The starting design was a 113-residue nanobody modelled against a MerR family transcriptional regulator from Chloroflexota, possibly just one domain of that protein. Structures and changes in binding were all computed, and none was measured.

Target sequence: MDQNPGQDEPCYVISVAAKSVELHPQTLRRYEEIGLIKPARASGRRLYSPRDLECLRKINRLVNDLGVNLAGVEVILNMSERMEYLQEEMDRMQAEFEAEIERLRRELERS

Starting nanobody: DVQLQASGGGSVQAGGSLRLSCVASQNIISRGASGWYRQVPGSQRERVALIYQEDIKYAGSVEGRFTISRDNAKNSIYLQMNNLKPEDSAVYYCRARWGGEYWGQGTQVTVSS

Computed backbone of the complex, before any changes:
């Protein structure tokens, strides 16, 4: 399926991550302090994953483009996690429904 | 480092019980969806149980026999497995999601008849 490096693989140091998302490293430290992101640590250094960068870009858009305060950003990130959870459950339900349709189709073939 | 440590696996006779534990190194268990998955060699990993806020889901094959629970203070999730059957034999993995997806290293469960 996806052959890219894992989206959760920590591989970017703070200076590279900050440059990539167009934020100051100090801003990234603040976001960690208040719990908006949780970068990995290796030898005392913060390492950001590609998914951390996506999260940081979303935070940047909310704060700098839309004027959302940090309390509002936290709400939006929690809503995003809820939406992904619901999407996964909907996909699972669809797969279960499709499996049941196939089972019923085979029942009809026996007659 | 964000890590999930799974433990509690082992060998047991059919009808027996085991309790699996998974501890996160950071506070992510209370924030996102977490759960247990299992895999038999040559098959796809399947979801056994999931907990997210007040929602709890089980695979049909384990419902009534397995119970997932969570201790937010200890950053842990658990899987109580009762009335174990040989088909429950697998490597069990814990998973947590918050901003990213994290997997434990797995713990072997072997149920003999």
């Amino acid at each position: 399926m996806d052959q890219n490096p894992g989206q959760d693989e920590p591989c970017y140091v703070i200076s590279v991550a900050a440059k990539s998302v167009e934020l100051h490293p100090q801003t990234l430290r603040r976001y960690e302090e208040i719990g908006l992101i949780k970068p990995a640590r290796a030898s005392g250094r913060r390492l950001y994953s590609p998914r951390d960068l996506e999260c940081l870009r979303k935070i940047n858009r909310l704060v700098n483009d839309l004027g959302v305060n940090l309390a509002g950003v936290e709400v939006i990130l929690n809503m995003s996690e809820r939406m992904e959870y619901l999407q996964e459950e909907m996909d699972r339900m669809q797969a279960e429904f499709e499996a049941e349709i196939e089972r019923l189709r085979r029942e009809l073939e026996r007659s | 480092d964000v890590q999930l440590q799974a433990s509690g696996g082992g060998s047991v006779q059919a009808g027996g019980s085991l309790r699996l534990s998974c501890v996160a190194s950071q506070n992510i268990i209370s924030r996102g969806a977490s759960g247990w998955y299992r895999q038999v060699p040559g098959s796809q990993r399947e979801r056994v149980a999931l907990i997210y806020q007040e929602d709890i889901k089980y695979a049909g094959s384990v419902e009534g026999r397995f119970t997932i629970s969570r201790d937010n203070a200890k950053n842990s999730i658990y899987l109580q497995m009762n009335n174990l059957k040989p088909e429950d034999s697998a490597v069990y993995y814990c998973r947590a999601r918050w901003g990213g997806e994290y997997w434990g290293q797995g713990t072997q469960v072997t149920v003999s008849s």

Residues are numbered sequentially along each chain, without an antibody numbering scheme.

The nanobody sat mainly against a target helix. From CDR2, L50, Y52 and D55 gathered around target Y85, while Y52 and Q53 also engaged target R82. In CDR3, R95 and R97 formed salt bridges with target E88, and R97 with E84 too, while W98 rested on target N78 and E81. Framework R47 paired with target E89, and R31 in CDR1 with target E74.

Each candidate was made from the parent sequence, the best design at that point, and compared with it. Mutations always refer to the nanobody.

## Candidate 1

In the R31W, D55R, R97N variant, the predicted interaction with the target was greatly weakened. The parent's R31 and R97 had formed salt bridges with target glutamates, and D55 had hydrogen-bonded to target Y85. Removing two charges and reversing a third may have cost too much, but no reliable pose emerged to confirm this.

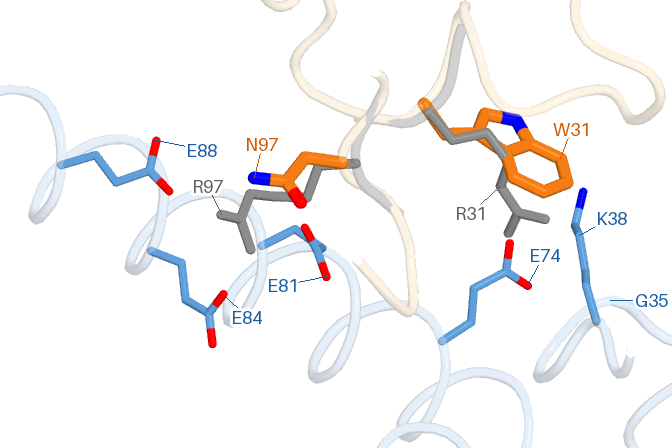
R97N and R31W, overlaid on the parent's pose near target K38, E74, E84 and E88, with old side chains gray, new ones orange and target residues blue. Dashes in these pictures mark polar contacts in a single prediction; the text goes by what most predictions agree on, which may be fewer bonds.

## Candidate 2

The N27G, R95G, W98Y variant was set against the parent sequence, and its predicted binding was inferior. Its placement was uncertain. N27 had only grazed target K38, so losing R95's salt bridge or shrinking W98's broad ring seemed the likelier cause.

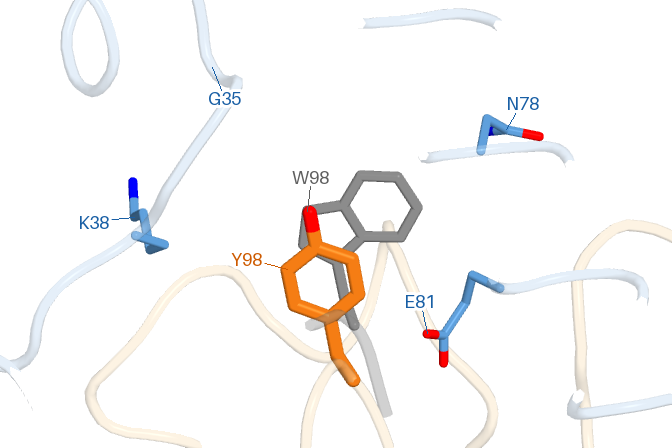
W98Y with target G35, K38, N78 and E81.

## Candidate 3

A33V, R95P and G99A together brought a large predicted regression, with no dependable pose. R95 had paired with target E88, and G99's backbone had bonded to target E81. Proline removes the charge and restricts the backbone, which may have disturbed CDR3.

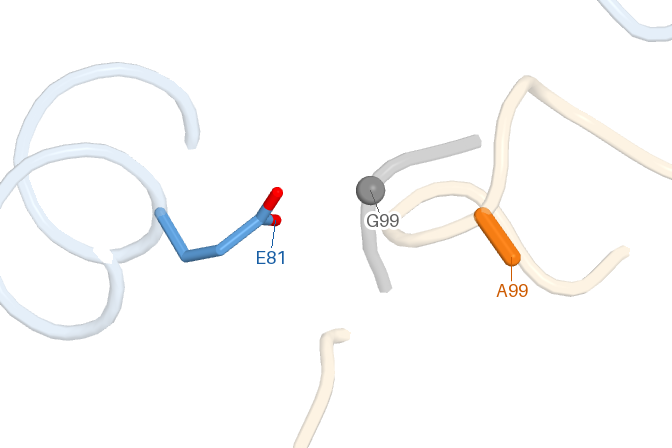
G99A, overlaid on the parent's pose, beside target E81.

## Candidate 4

With R97Y, G99L and G100A, the modelled interaction was much weaker. Tyrosine could not reproduce R97's salt bridges, and replacing adjacent glycines may have stiffened CDR3, although the new contacts could not be established.

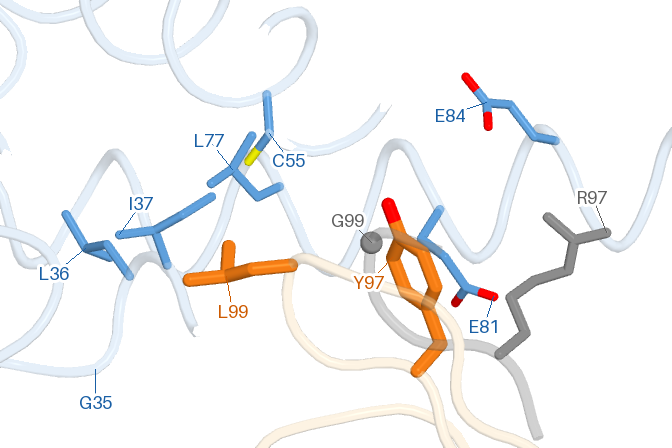
R97Y and G99L near target L36, C55, L77, E81 and E84.

## Candidate 5

Against the parent, the I28Q, R31L, Y52H, D55I variant showed far inferior predicted binding and could not be placed confidently. Y52 and D55 had both held target Y85, and R31 had bonded to target G35 and E74, so several anchors changed at once.

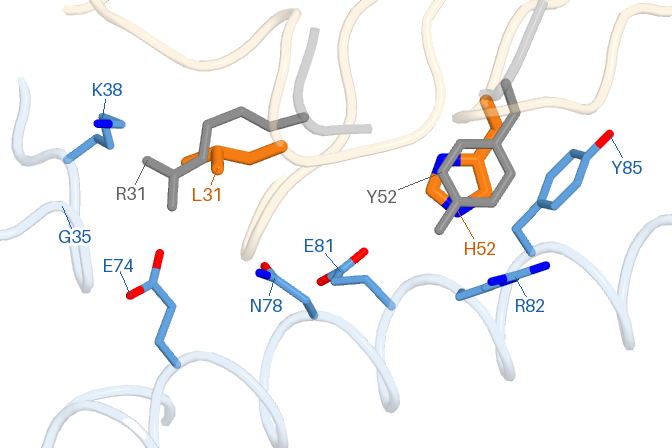
Y52H and R31L near target G35, E74, R82 and Y85.

## Candidate 6

R97H alone was a predicted improvement on the parent sequence. The arginine's salt bridges with target E84 and E88 gave way to histidine hydrogen bonds and packing against target E81 and E84. Elsewhere, R31 no longer sat close to the like charge of target K38.

A compact polar ring apparently suited this acidic patch better than a long, flexible cation, showing that a salt bridge need not be the best option. This candidate became the parent.

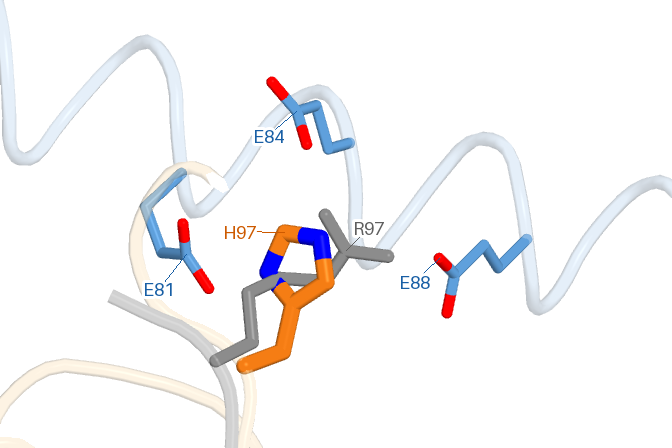
R97H with target E81, E84 and E88.

## Candidate 7

In the A33L, R95F, W98Y, G99E variant, the predicted interaction was sharply weakened, and the pose was unresolved. R95's salt bridge was removed and W98, which had covered target L77, N78 and E81, was made smaller. A glutamate at 99 might also have been repelled by target E81.

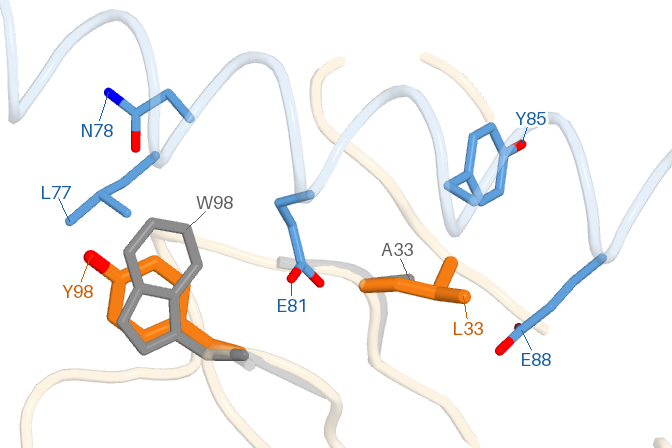
W98Y and A33L, overlaid on the parent's pose, near target L77, N78, E81 and Y85.

## Candidate 8

The D55N, H97R, G99L, E101D variant proved inferior to the parent in predicted binding. N55 still lay against target Y85 but lost the hydrogen bond. R97 formed salt bridges with target E81 and E88, L99 traded backbone bonds to target R51 and E81 for packing on L36 and C55, and D101 made little contact. Undoing R97H probably contributed, and the new contacts evidently did not compensate.

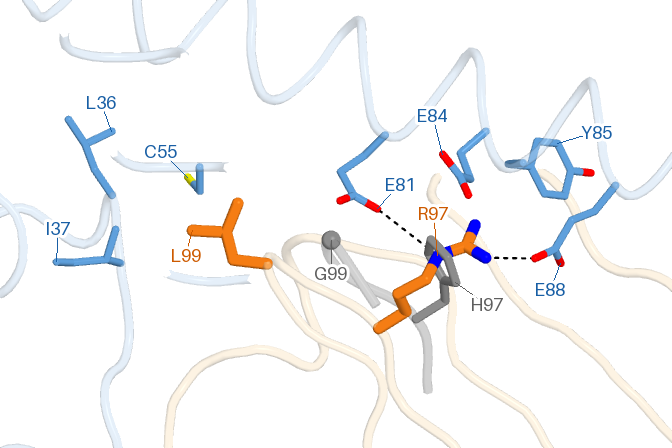
H97R and G99L near target L36, C55, E81, E84 and E88.

## Candidate 9

L50P, Y52F and D55S produced a steep predicted regression without a trustworthy pose. All three original residues had packed against target Y85. Phenylalanine also lacks tyrosine's hydroxyl, and proline can disrupt a strand, so both contacts and shape may have suffered.

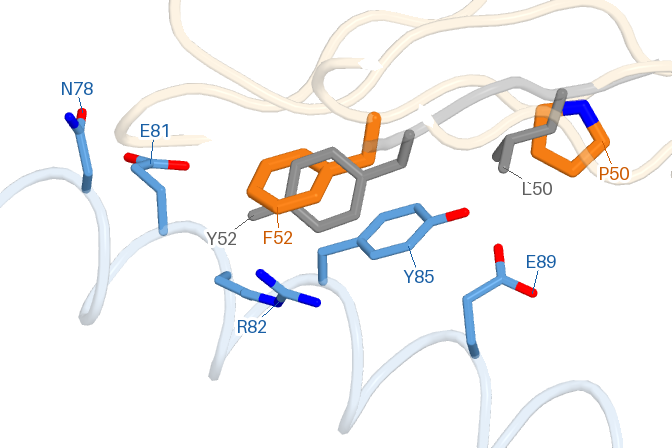
Y52F and L50P near target R82, Y85 and E89.

## Candidate 10

With Y52K, W98E and G100K, the computed interaction was greatly weakened, and no clear pose remained. Two aromatic packing residues became charged, each where the parent had touched a like charge: target R82 for position 52 and target E81 for 98. Repulsion may have compounded the lost packing.

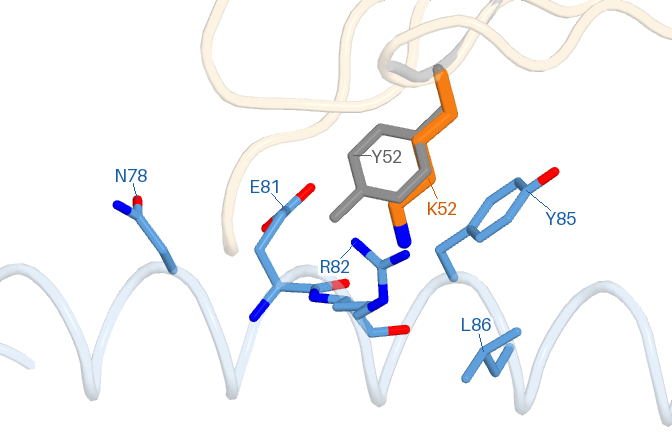
Y52K, overlaid on the parent's pose, near target R82 and Y85.

## Candidate 11

The E101Q variant was indistinguishable from the parent in predicted binding. Glutamate had brushed target D8, and glutamine similarly skimmed target M1, D2 and D8. Nanobody I28 gained packing on target K38, but R31 returned close to that positive charge. The charge at 101 seemed to matter little, and the parent was kept.

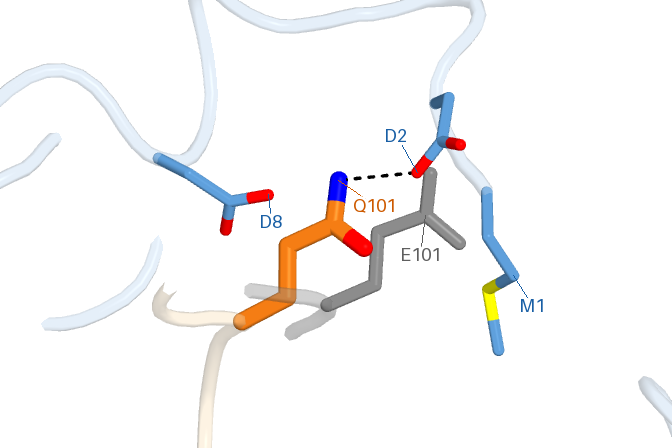
E101Q with target M1, D2 and D8.

## Candidate 12

A33K, Y52N and R95N amounted to a large predicted regression, with the placement left uncertain. The mutations removed Y52's ring from target R82 and Y85 and R95's charge from target E88. Lysine may also have crowded the spot where alanine had just reached target Y85.

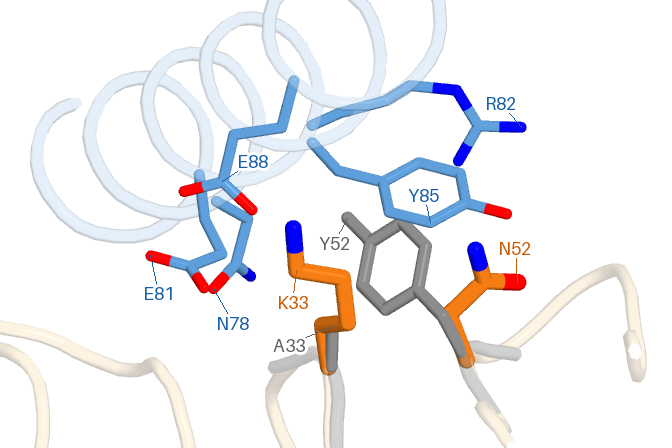
Y52N and A33K, overlaid on the parent's pose, near target E81, R82 and Y85.

## Candidate 13

In the D55Y variant, the predicted interaction was severely weakened. Aspartate had both hydrogen-bonded to and packed against target Y85, and this one mutation was enough to leave the pose undefined. The site probably needed a small hydrogen-bond acceptor and could not accommodate a bulky ring.

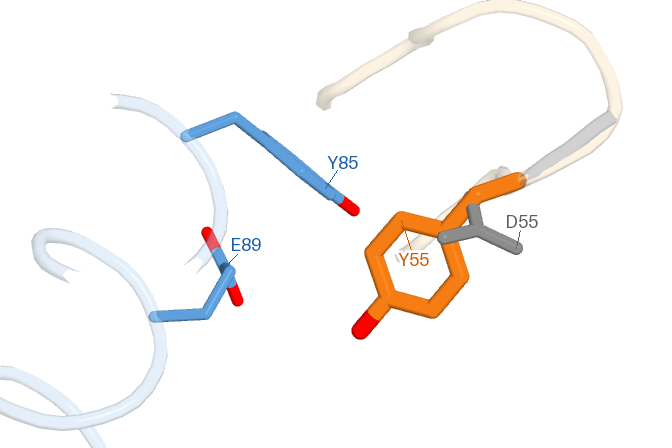
D55Y, overlaid on the parent's pose, with target Y85 and E89.

## Candidate 14

Set against the parent, the R31P, G99H, E101Q, Y102F variant had superior predicted binding. H99 kept a backbone bond to target E81, added a hydrogen bond to the backbone of target L77, and packed on L77, S80 and E81. Q101's backbone bonded to target D8. P31 gave up the salt bridge with target E74, while F102 grazed target K38 and I28 packed against it.

Histidine's added contacts offered a plausible explanation, especially as E101Q alone had been neutral, but G99H was never isolated. All four mutations were carried forward.

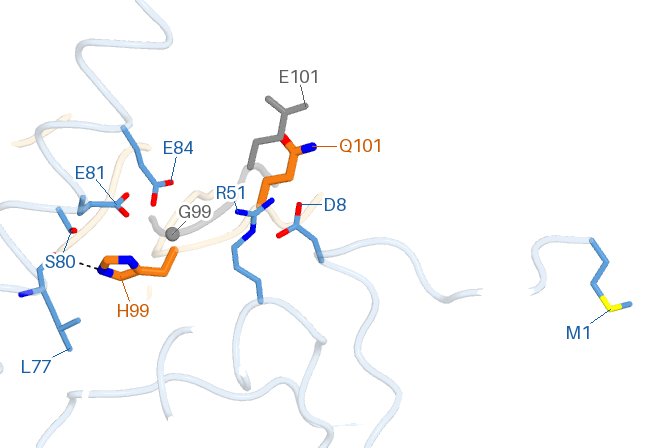
G99H and E101Q near target D8, R51, L77, S80 and E81.

## Candidate 15

N27E, I29F and Q53Y gave a large predicted improvement, which their own contacts did not explain. E27 retained the backbone bond to target K38, and neither F29 nor Y53 touched the target consistently.

Elsewhere, nanobody D1 gained packing on target R41 and a backbone bond to target E32, despite their like charges, while Y52 lost its bond to the backbone of target R82. The nanobody may have settled slightly differently. This candidate became the parent.

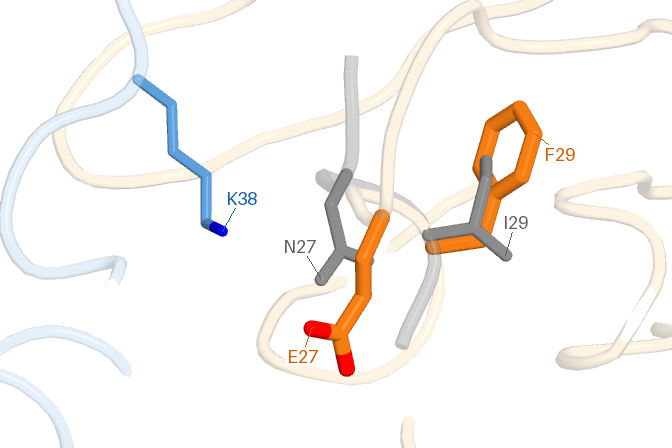
N27E and I29F, shown with target K38.

## Candidate 16

With G32K, Y52Q, H97R and Q101R, the modelled interaction was far weaker and no pose was convincing. The parent had relied on Y52 at target R82 and Y85, H97 at E81 and E84, and Q101 at D8. Three added positive charges evidently could not replace those fitted contacts, despite the acidic surface.

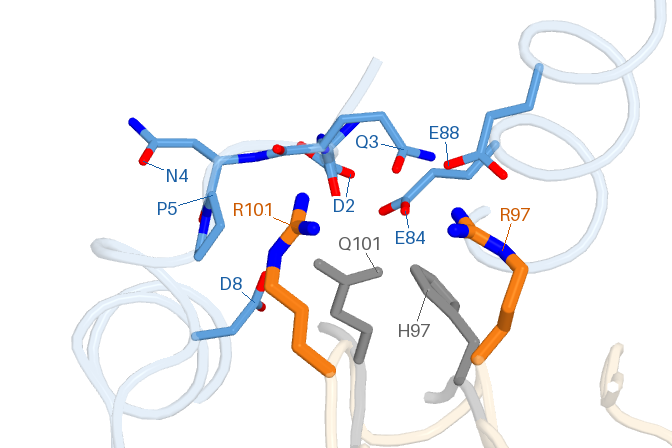
Q101R and H97R, overlaid on the parent's pose, near target D8, E84 and E88.

## Candidate 17

The P31R, Y52P, R95S, F102V variant was far inferior to the parent in predicted binding and lacked a reliable pose. P31 and R95 had made only light contact, so losing Y52's packing on target R82 and Y85, or F102's on target K38 and A40, may have mattered more.

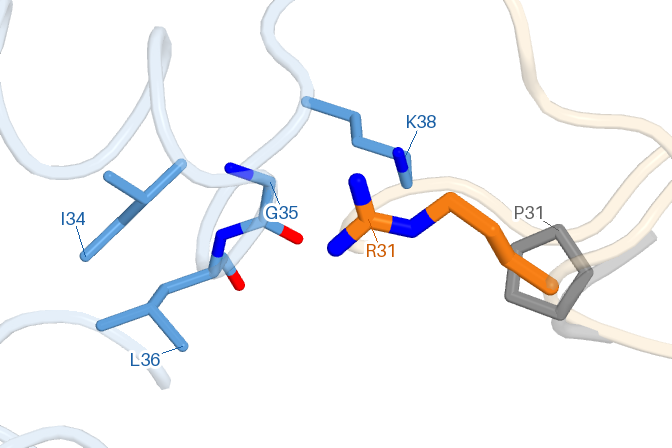
P31R, overlaid on the parent's pose, near target G35, L36 and K38.

## What the predictions favored

Candidate 15 was the best overall, with a confidently modelled interface and far better predicted binding than the start. It carried N27E, I29F, R31P, Q53Y, R97H, G99H, E101Q and Y102F.

Final nanobody: DVQLQASGGGSVQAGGSLRLSCVASQEIFSPGASGWYRQVPGSQRERVALIYYEDIKYAGSVEGRFTISRDNAKNSIYLQMNNLKPEDSAVYYCRAHWHGQFWGQGTQVTVSS

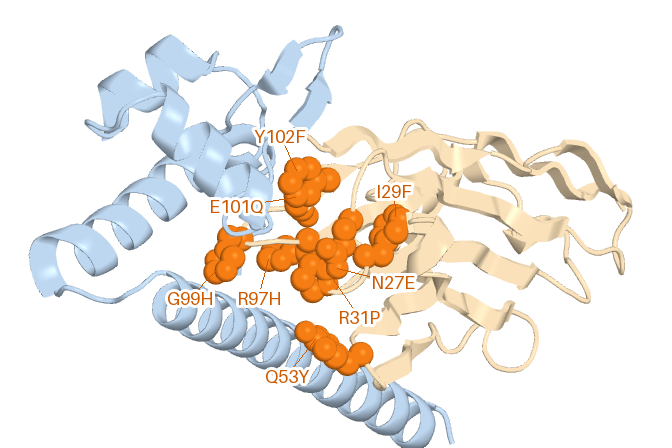
The final complex, with the target pale blue, the nanobody pale orange and side chains that differ from the start as orange spheres.

Around target R82 and Y85, the predictions favored a close-fitting nanobody cluster of aliphatic L50, aromatic Y52 and small, polar D55. Along target L77 to E84, they favored rings that both pack and hydrogen-bond: H97, W98 and H99. At the edges, R47 paired with target E89, Q101 bonded to target D8, and the nanobody's N-terminus, I28 and F102 covered target K38 to R41.

The clearest things to avoid, each supported by a single mutation, were tyrosine at 55 and arginine in place of histidine at 97. Every candidate that replaced Y52, R95 or W98 also had poorer predicted binding, though always alongside other mutations. Overall, the predictions favored preserving the packing around target Y85 and meeting the acidic helix with compact polar rings rather than extra positive charge.